# Redesigning a minibinder against an McjB domain protein

The target is the microcin J25-processing protein McjB C-terminal domain-containing protein from Sphingomonadaceae.

Target sequence: MEQPGQSVHARVRDILEVLTLLVTARIIVRRTGVRGVADEVRRVRAANPRPPAEDLDLLVQRFHASRSMIPLAAKCLPDTLAFVRYVARRGHFPHVVFGVVPMPFAAHCWSQSGDRILNDAVGHTRAFAPILVL

Starting binder: MEIEYEFFDDKEEAEEEFERELRKRGFSPDSVVEVDPFPIEDDDGVTLKGQEVFDEDGNIRLVYIHDIRHNEFIVIRL

The predicted pose of the binder on its target:
Amino acid sequence: MEQPGQSVHARVRDILEVLTLLVTARIIVRRTGVRGVADEVRRVRAANPRPPAEDLDLLVQRFHASRSMIPLAAKCLPDTLAFVRYVARRGHFPHVVFGVVPMPFAAHCWSQSGDRILNDAVGHTRAFAPILVL
Amino acid sequence: MEIEYEFFDDKEEAEEEFERELRKRGFSPDSVVEVDPFPIEDDDGVTLKGQEVFDEDGNIRLVYIHDIRHNEFIVIRL
């Protein structure tokens, strides 16, 4: 079965939505940092009690496809927040996870549902030890 | 995963909570490892400075974080 067909109009709307989410996530991060991300994650969880109508794997693919069309440099925390807000509007509530590795020291942020990593920008997110889960 | 955290606006309250957890868990203040500031985001993003406590097996058990640009503090219990 082919991927669900979307008209150019429908795909444009997804791109515009994701762009808006990326820009507003960058503003949240810039203005309020980790606290603001935590507050927003709590807010979107509280605001949408409905069960999901769309498969999470499809939403991951749609977000990625739309994100790839947007010429904004990837930044792990705003991108993760934008993704979490995108799927929250559609009934899914993954966690935002911050993790570290000791040598060489590095930190990373991603989204996760149960034990599934939903956005793996570094290709080896499993190596990071989680230290904060929102 | 059972990670508990608490945000603080006041540095002294955050440090007091971190020290309370150190004592409660039997860790010496000398066992605290400082982590140099690291950016999660480059330019206008988030820069975190922290202190980490490891158990005998090398697992992180307690973390104190300062979100430098926003002057917010987080105590994390693992």

None of these binders has been made or tested, and all structures and binding effects are computed predictions.

## Step 1: His70→Ser + Ile76→Met

The binder bearing His70→Ser + Ile76→Met is predicted to engage the target far less tightly than the starting design, which remains the running best. His70, in a binder loop, lies against target Arg30, Thr32 and Gly33 and hydrogen-bonds to the backbone of Val29, Arg30 and Gly33. Ile76, on the binder's fifth strand, rests on target Ile131 and Leu132.

The variant cannot be placed reliably on the target, so we have no new contacts to read. Serine is probably too short to replace the histidine, but either substitution could be responsible.

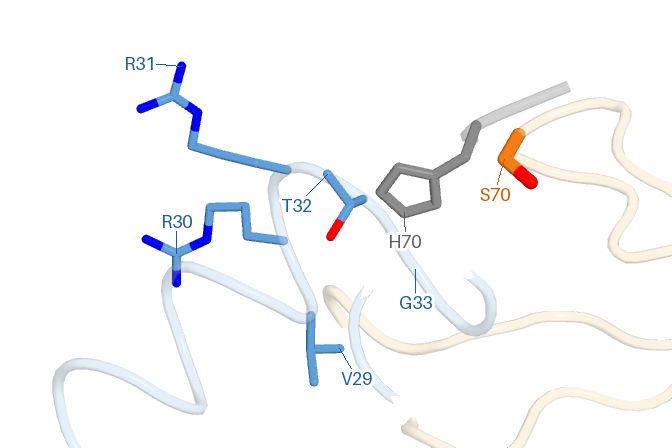
His70→Ser beside target Val29 through Gly33, with the old side chain in gray, the new one in orange and target residues in blue. These views use one predicted model apiece and draw its polar contacts as dashes; a bond that most other predictions lack is treated as absent in the text.

## Step 2: Gly50→Ala + Glu52→Phe

When you put Gly50→Ala + Glu52→Phe into the binder, predicted affinity rises, and this becomes the running best. Both positions are on the third strand. Glu52 only grazes target Val100 and Phe105, whereas Phe52 settles against them. Binder position 50 makes no lasting contact as either residue.

Covering a hydrophobic patch with a ring instead of a carboxylate is the likely gain, although alanine may also steady the strand. The improvement comes even though binder Asp44 loses its salt bridge to target Arg30 and binder Glu41 leaves target Lys75.

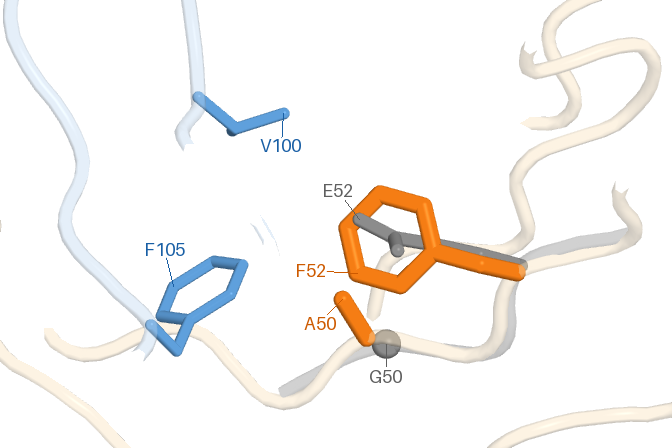
Gly50→Ala + Glu52→Phe, with target Val100 and Phe105.

## Step 3: Val46→Leu + Val63→Ile

After Val46→Leu + Val63→Ile, the binder is expected to hold the target more loosely than the running best does. Val46, in a binder loop, touches target Gly33, and leucine reaches Val34 as well. On the binder's fourth strand, Ile63 meets target Ile131 just as valine does. The contacts do not explain the decline, and neither substitution is kept.

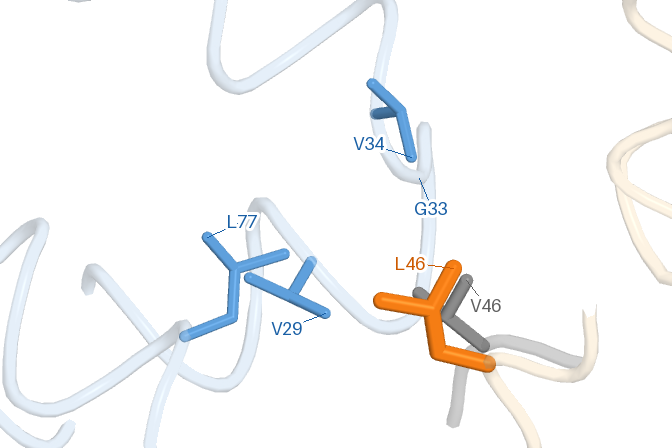
Val46→Leu near target Val29, Gly33, Val34 and Leu77.

## Step 4: Val46→His

The binder bearing Val46→His is modelled as engaging the target less tightly than the running best, so valine stays. Where valine sits on target Gly33, histidine only skims Gly33 and Val29. Binder Asp67 also loses its hydrogen bond to the target's Val34 backbone, and binder Arg69 ends up near the similarly positive target Arg30. A larger residue here may disturb the neighboring interactions.

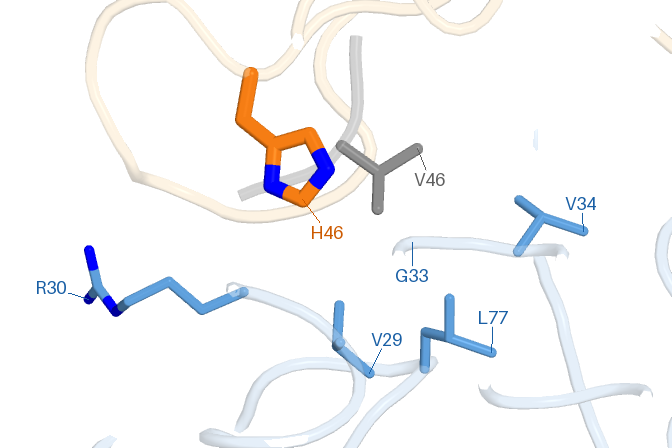
Val46→His with target Val29, Arg30, Gly33, Val34 and Leu77.

## Step 5: Phe52→Tyr

When you put Phe52→Tyr into the binder, computed affinity falls, and Phe52 is retained. Both rings lie against target Val100 and Phe105, so the contacts alone give no reason. The only chemical difference is a hydroxyl, which may be costly to strip of water beside this nonpolar patch.

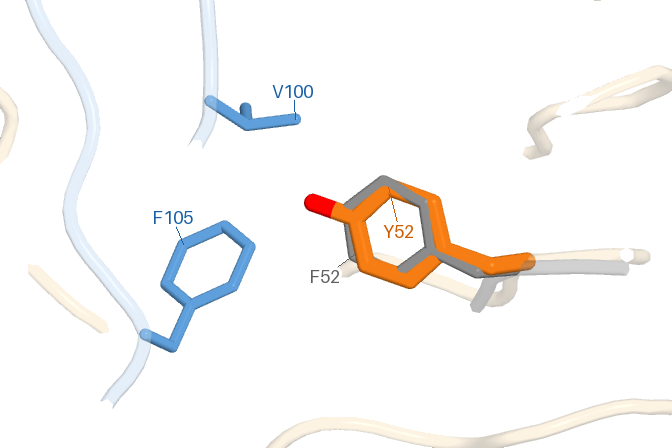
Phe52→Tyr beside target Val100 and Phe105.

## Step 6: His70→Gln + Ile74→Tyr

After His70→Gln + Ile74→Tyr, the binder's predicted hold is looser than that of the running best, and the pair is dropped. Gln70 touches target Thr32 and hydrogen-bonds to the Arg31 backbone, but gives up histidine's bonds to Val29, Arg30 and Gly33. On the binder's fifth strand, Tyr74 keeps isoleucine's contact with target Val34 and adds a hydrogen bond to the Arg35 backbone.

Meanwhile, binder Phe7 lifts off target Val34 and Ala38, and binder Asp9 loses its salt bridge to target Arg35. The new hydrogen bonds apparently do not pay for the disruption.

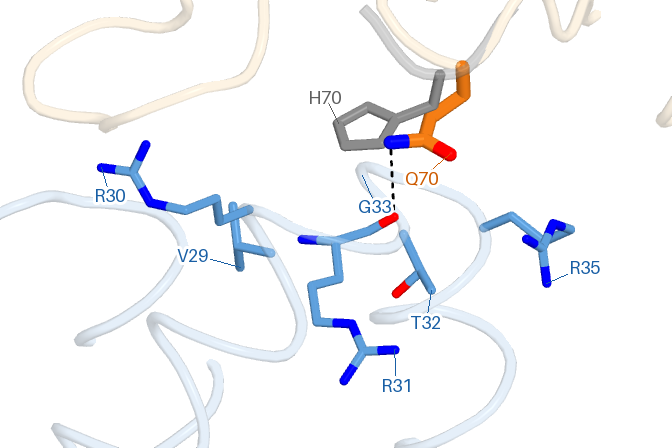
His70→Gln with target Val29 through Gly33 and Arg35.

## Step 7: Phe7→Tyr + Ile74→Met

The binder bearing Phe7→Tyr + Ile74→Met is predicted to engage the target less tightly than the running best, which stands. Phe7, on the binder's first strand, covers target Val34, Arg35 and Ala38, while tyrosine keeps only Arg35 and Ala38. Binder position 74 trades target Val34 for Leu132. Both substitutions thus withdraw from Val34, a plausible cause of the loss, though we cannot divide it between them.

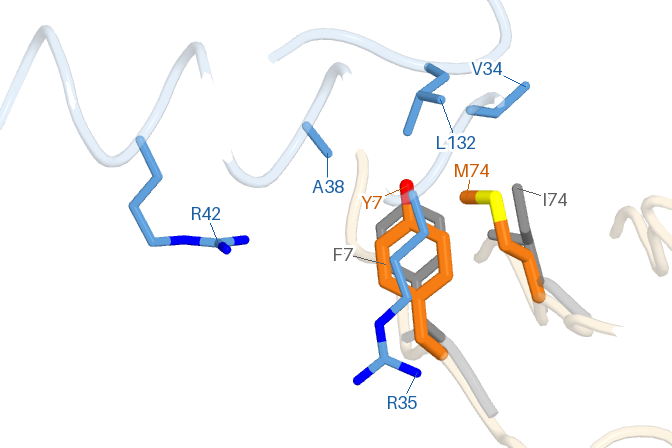
Phe7→Tyr + Ile74→Met among target Val34, Arg35, Ala38, Arg42 and Leu132.

## Step 8: Tyr5→Leu + Phe54→His

When you put Tyr5→Leu + Phe54→His into the binder, modelled affinity falls, so neither goes forward. Tyr5, on the first strand, lies across target Leu132 and Leu134, which the shorter leucine hardly reaches. Phe54, on the binder's third strand, rests on target Pro102, while histidine finds no stable partner.

Binder Phe52 also comes away from target Val100 and Phe105, and binder Ile3 shifts from target Ile131 to Val133. New contacts from binder Phe38 to target Val100 and from binder Ile65 to target Leu132 seem insufficient to compensate.

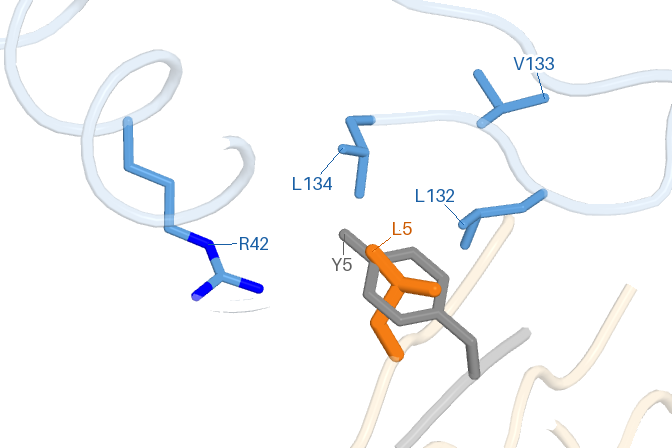
Tyr5→Leu with target Arg42, Leu132, Val133 and Leu134.

## Step 9: Ile74→Glu

After Ile74→Glu, the binder is expected to hold on far more loosely than the running best, and isoleucine stays. Ile74 presses against target Val34, whereas glutamate merely brushes Val34 and Leu132. Here the effect belongs to one substitution. It probably costs twice, by removing hydrophobic packing and by placing a charge among nonpolar side chains.

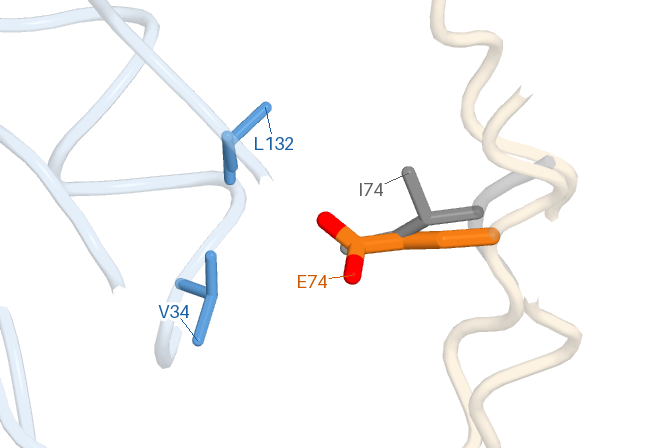
Ile74→Glu near target Val34 and Leu132.

## Step 10: Asp42→Gly + Glu72→Arg

The binder bearing Asp42→Gly + Glu72→Arg is computed to engage the target less tightly than the running best and is set aside. Binder loop position 42 has no persistent target contact before or after. Glu72, on the binder's fifth strand, lies along target Arg35 and forms a salt bridge with it, while arginine does neither. The reversed charge may repel Arg35, or glycine may make the loop too flexible.

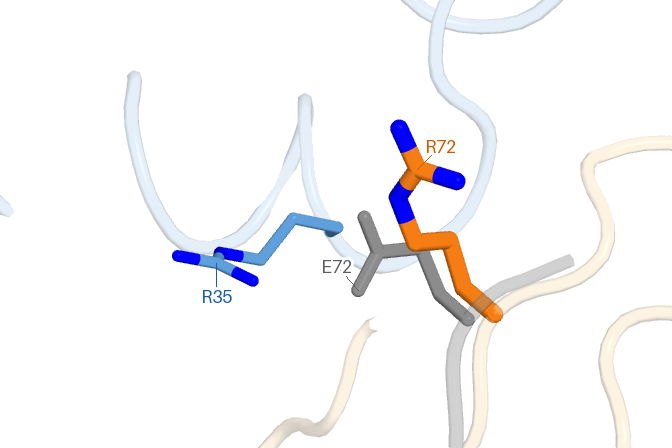
Glu72→Arg and target Arg35.

## Step 11: Phe7→Glu + Val46→Met

When you put Phe7→Glu + Val46→Met into the binder, predicted affinity falls sharply, leaving the running best unchanged. Beforehand, binder Phe7 covers target Val34, Arg35 and Ala38, and binder Val46 touches target Gly33. Afterwards, no binding arrangement is certain enough to interpret. I suspect the exchange of a ring for a charge, but the longer residue at 46 could contribute.

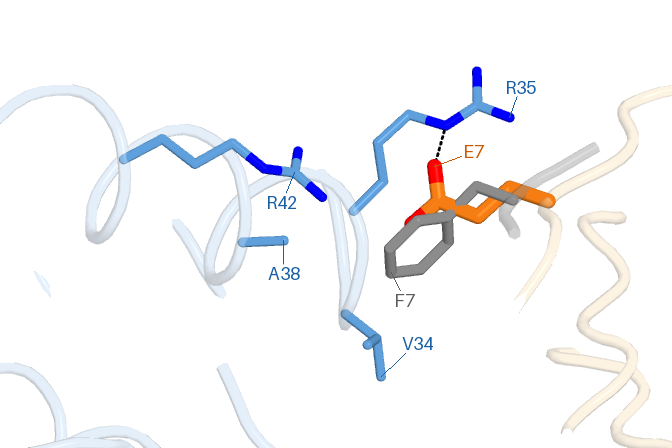
Phe7→Glu with target Val34, Arg35, Ala38 and Arg42.

## Step 12: Ile3→Trp

After Ile3→Trp, the modelled binder holds on about as tightly as the running best, which keeps its place. Ile3, in the binder's N-terminal loop, touches target Pro130 and Ile131, whereas tryptophan lies on Val133. It looks like an even exchange of hydrophobic contacts, with no reward for the extra bulk.

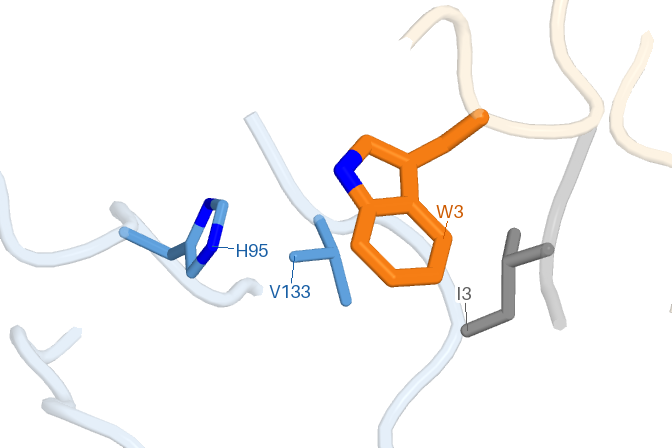
Ile3→Trp with target His95 and Val133, the old binder superimposed on the new pose.

## Step 13: Glu72→Ser

The binder bearing Glu72→Ser is predicted to engage the target about as tightly as the running best, and is not adopted. Serine gives up the salt bridge to target Arg35 and scarcely reaches that residue, so the bridge appears dispensable. This suggests that the decline in step 10 comes from the added positive charge or the glycine, rather than from losing glutamate.

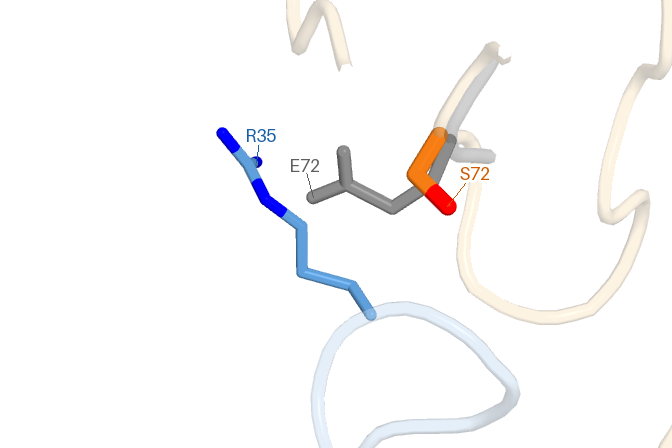
Glu72→Ser and target Arg35.

## Step 14: Met1→Val + Phe7→Gln

When you put Met1→Val + Phe7→Gln into the binder, computed affinity falls steeply, and both are discarded. The binder's first residue has no settled contact in either form. Gln7 still touches target Arg35 but loses the ring's contacts with Val34 and Ala38. That makes position 7 the likelier cause, in line with steps 7 and 11, although none of these changes it alone.

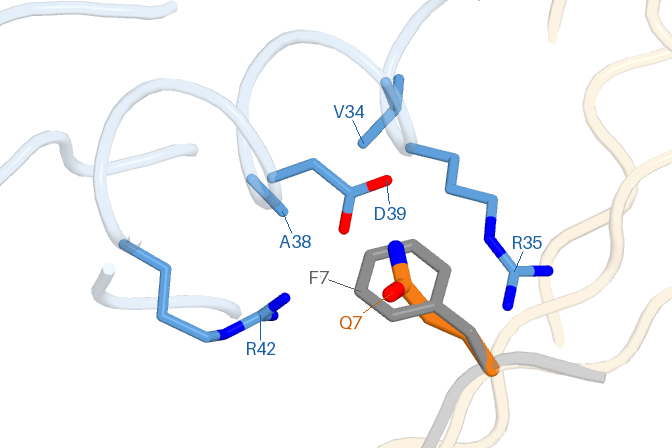
Phe7→Gln with target Val34, Arg35, Ala38, Asp39 and Arg42.

## Step 15: Asp44→Glu + Phe52→Asn

After Asp44→Glu + Phe52→Asn, the binder's predicted hold is much looser than that of the running best, so the pair is not kept. In a binder loop, Asp44 only grazes target Lys75, while the longer glutamate forms a salt bridge with target Arg30. Binder Glu41 also gains a hydrogen bond to the target's Cys76 backbone.

However, binder Asn52 abandons target Val100 and Phe105, and binder His70 slips off target Arg31. The added polar interactions seem a poor substitute for the aromatic packing.

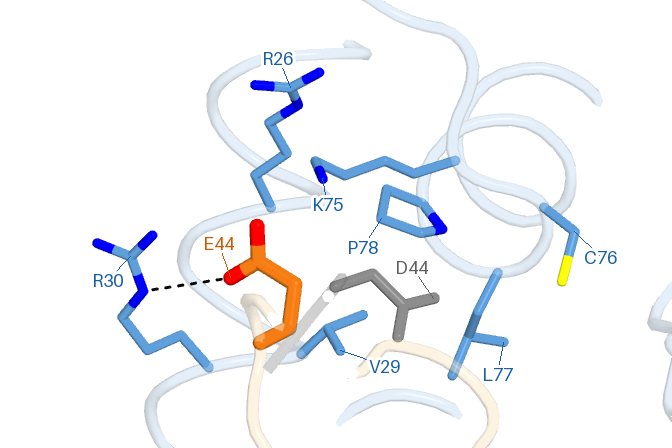
Asp44→Glu with target Arg26, Val29, Arg30 and Lys75 through Pro78.

## Step 16: Ile3→Met

The binder bearing Ile3→Met is expected to engage the target about as tightly as the running best, so Ile3 remains. Methionine exchanges target Pro130 and Ile131 for Leu132 and Val133. As with tryptophan, this target strand seems to offer roughly equivalent resting places for a hydrophobic side chain.

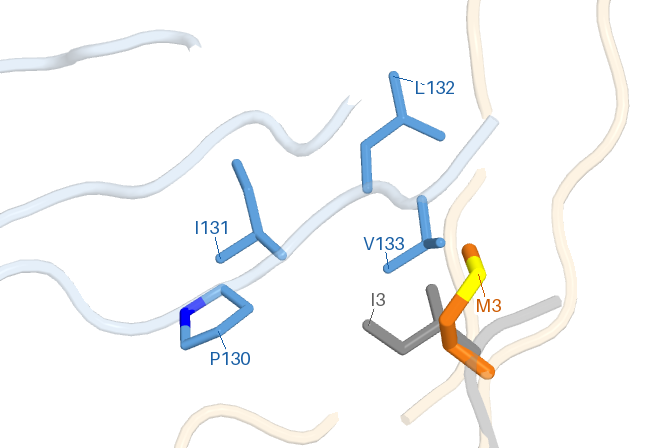
Ile3→Met along target Pro130 through Val133.

## Step 17: Phe38→Gln

When you put Phe38→Gln into the binder, predicted affinity rises, and this becomes the running best. Phe38, in a binder loop, touches target Phe105 and Ala107, while glutamine keeps only Phe105. That change does not itself explain a gain. A flexible polar side chain may let the loop settle more comfortably, but this is conjecture.

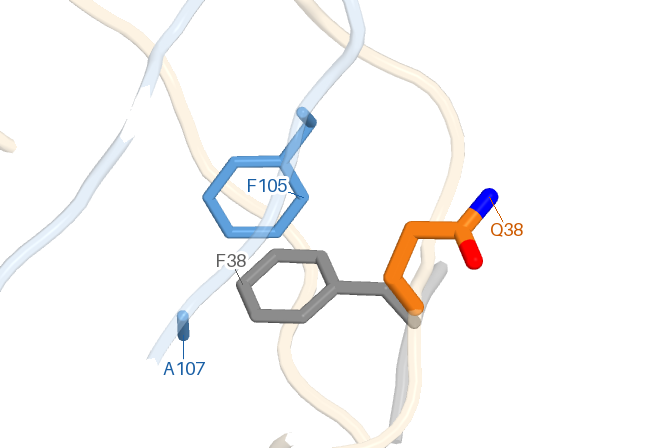
Phe38→Gln beside target Phe105 and Ala107.

## The final design: Phe38→Gln + Gly50→Ala + Glu52→Phe

The overall best carries the substitutions from steps 2 and 17: MEIEYEFFDDKEEAEEEFERELRKRGFSPDSVVEVDPQPIEDDDGVTLKAQFVFDEDGNIRLVYIHDIRHNEFIVIRL

It is predicted to bind far better than the starting design, with a confidently modelled interface. Binder Val35, Gln38, Leu48, Ala50 and Phe52 gather around target Phe105. Binder Glu41 makes a backbone-to-backbone hydrogen bond with target Ala107 and also bonds to His108, while binder Asp44 forms a salt bridge with target Lys75.

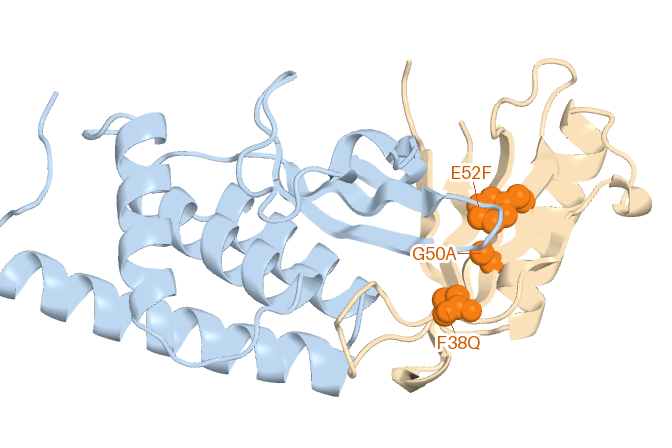
The final complex, with the target in pale blue, the binder in pale orange and side chains that differ from the start as orange spheres.

## What this target wants from a binder

The predictions favor nonpolar cover on two target patches: binder Phe52 over target Val100 and Phe105, and binder Phe7 and Ile74 over target Val34. Single substitutions argue against even an added hydroxyl at binder position 52, and strongly against glutamate at 74. Evidence from paired substitutions is less direct, but favors keeping the binder's Phe7, Tyr5, Phe54 and Ile76 for packing, and His70 for its hydrogen bonds to the target backbone.

Elsewhere on the binder, the predictions prefer compact valine at 46 and glutamine over phenylalanine at 38. Position 3 accepts other hydrophobic residues, and 72 accepts serine, though arginine there is suspect. Above all, they discourage polar or charged side chains on the two hydrophobic patches, even when a variant gains a salt bridge or hydrogen bond elsewhere.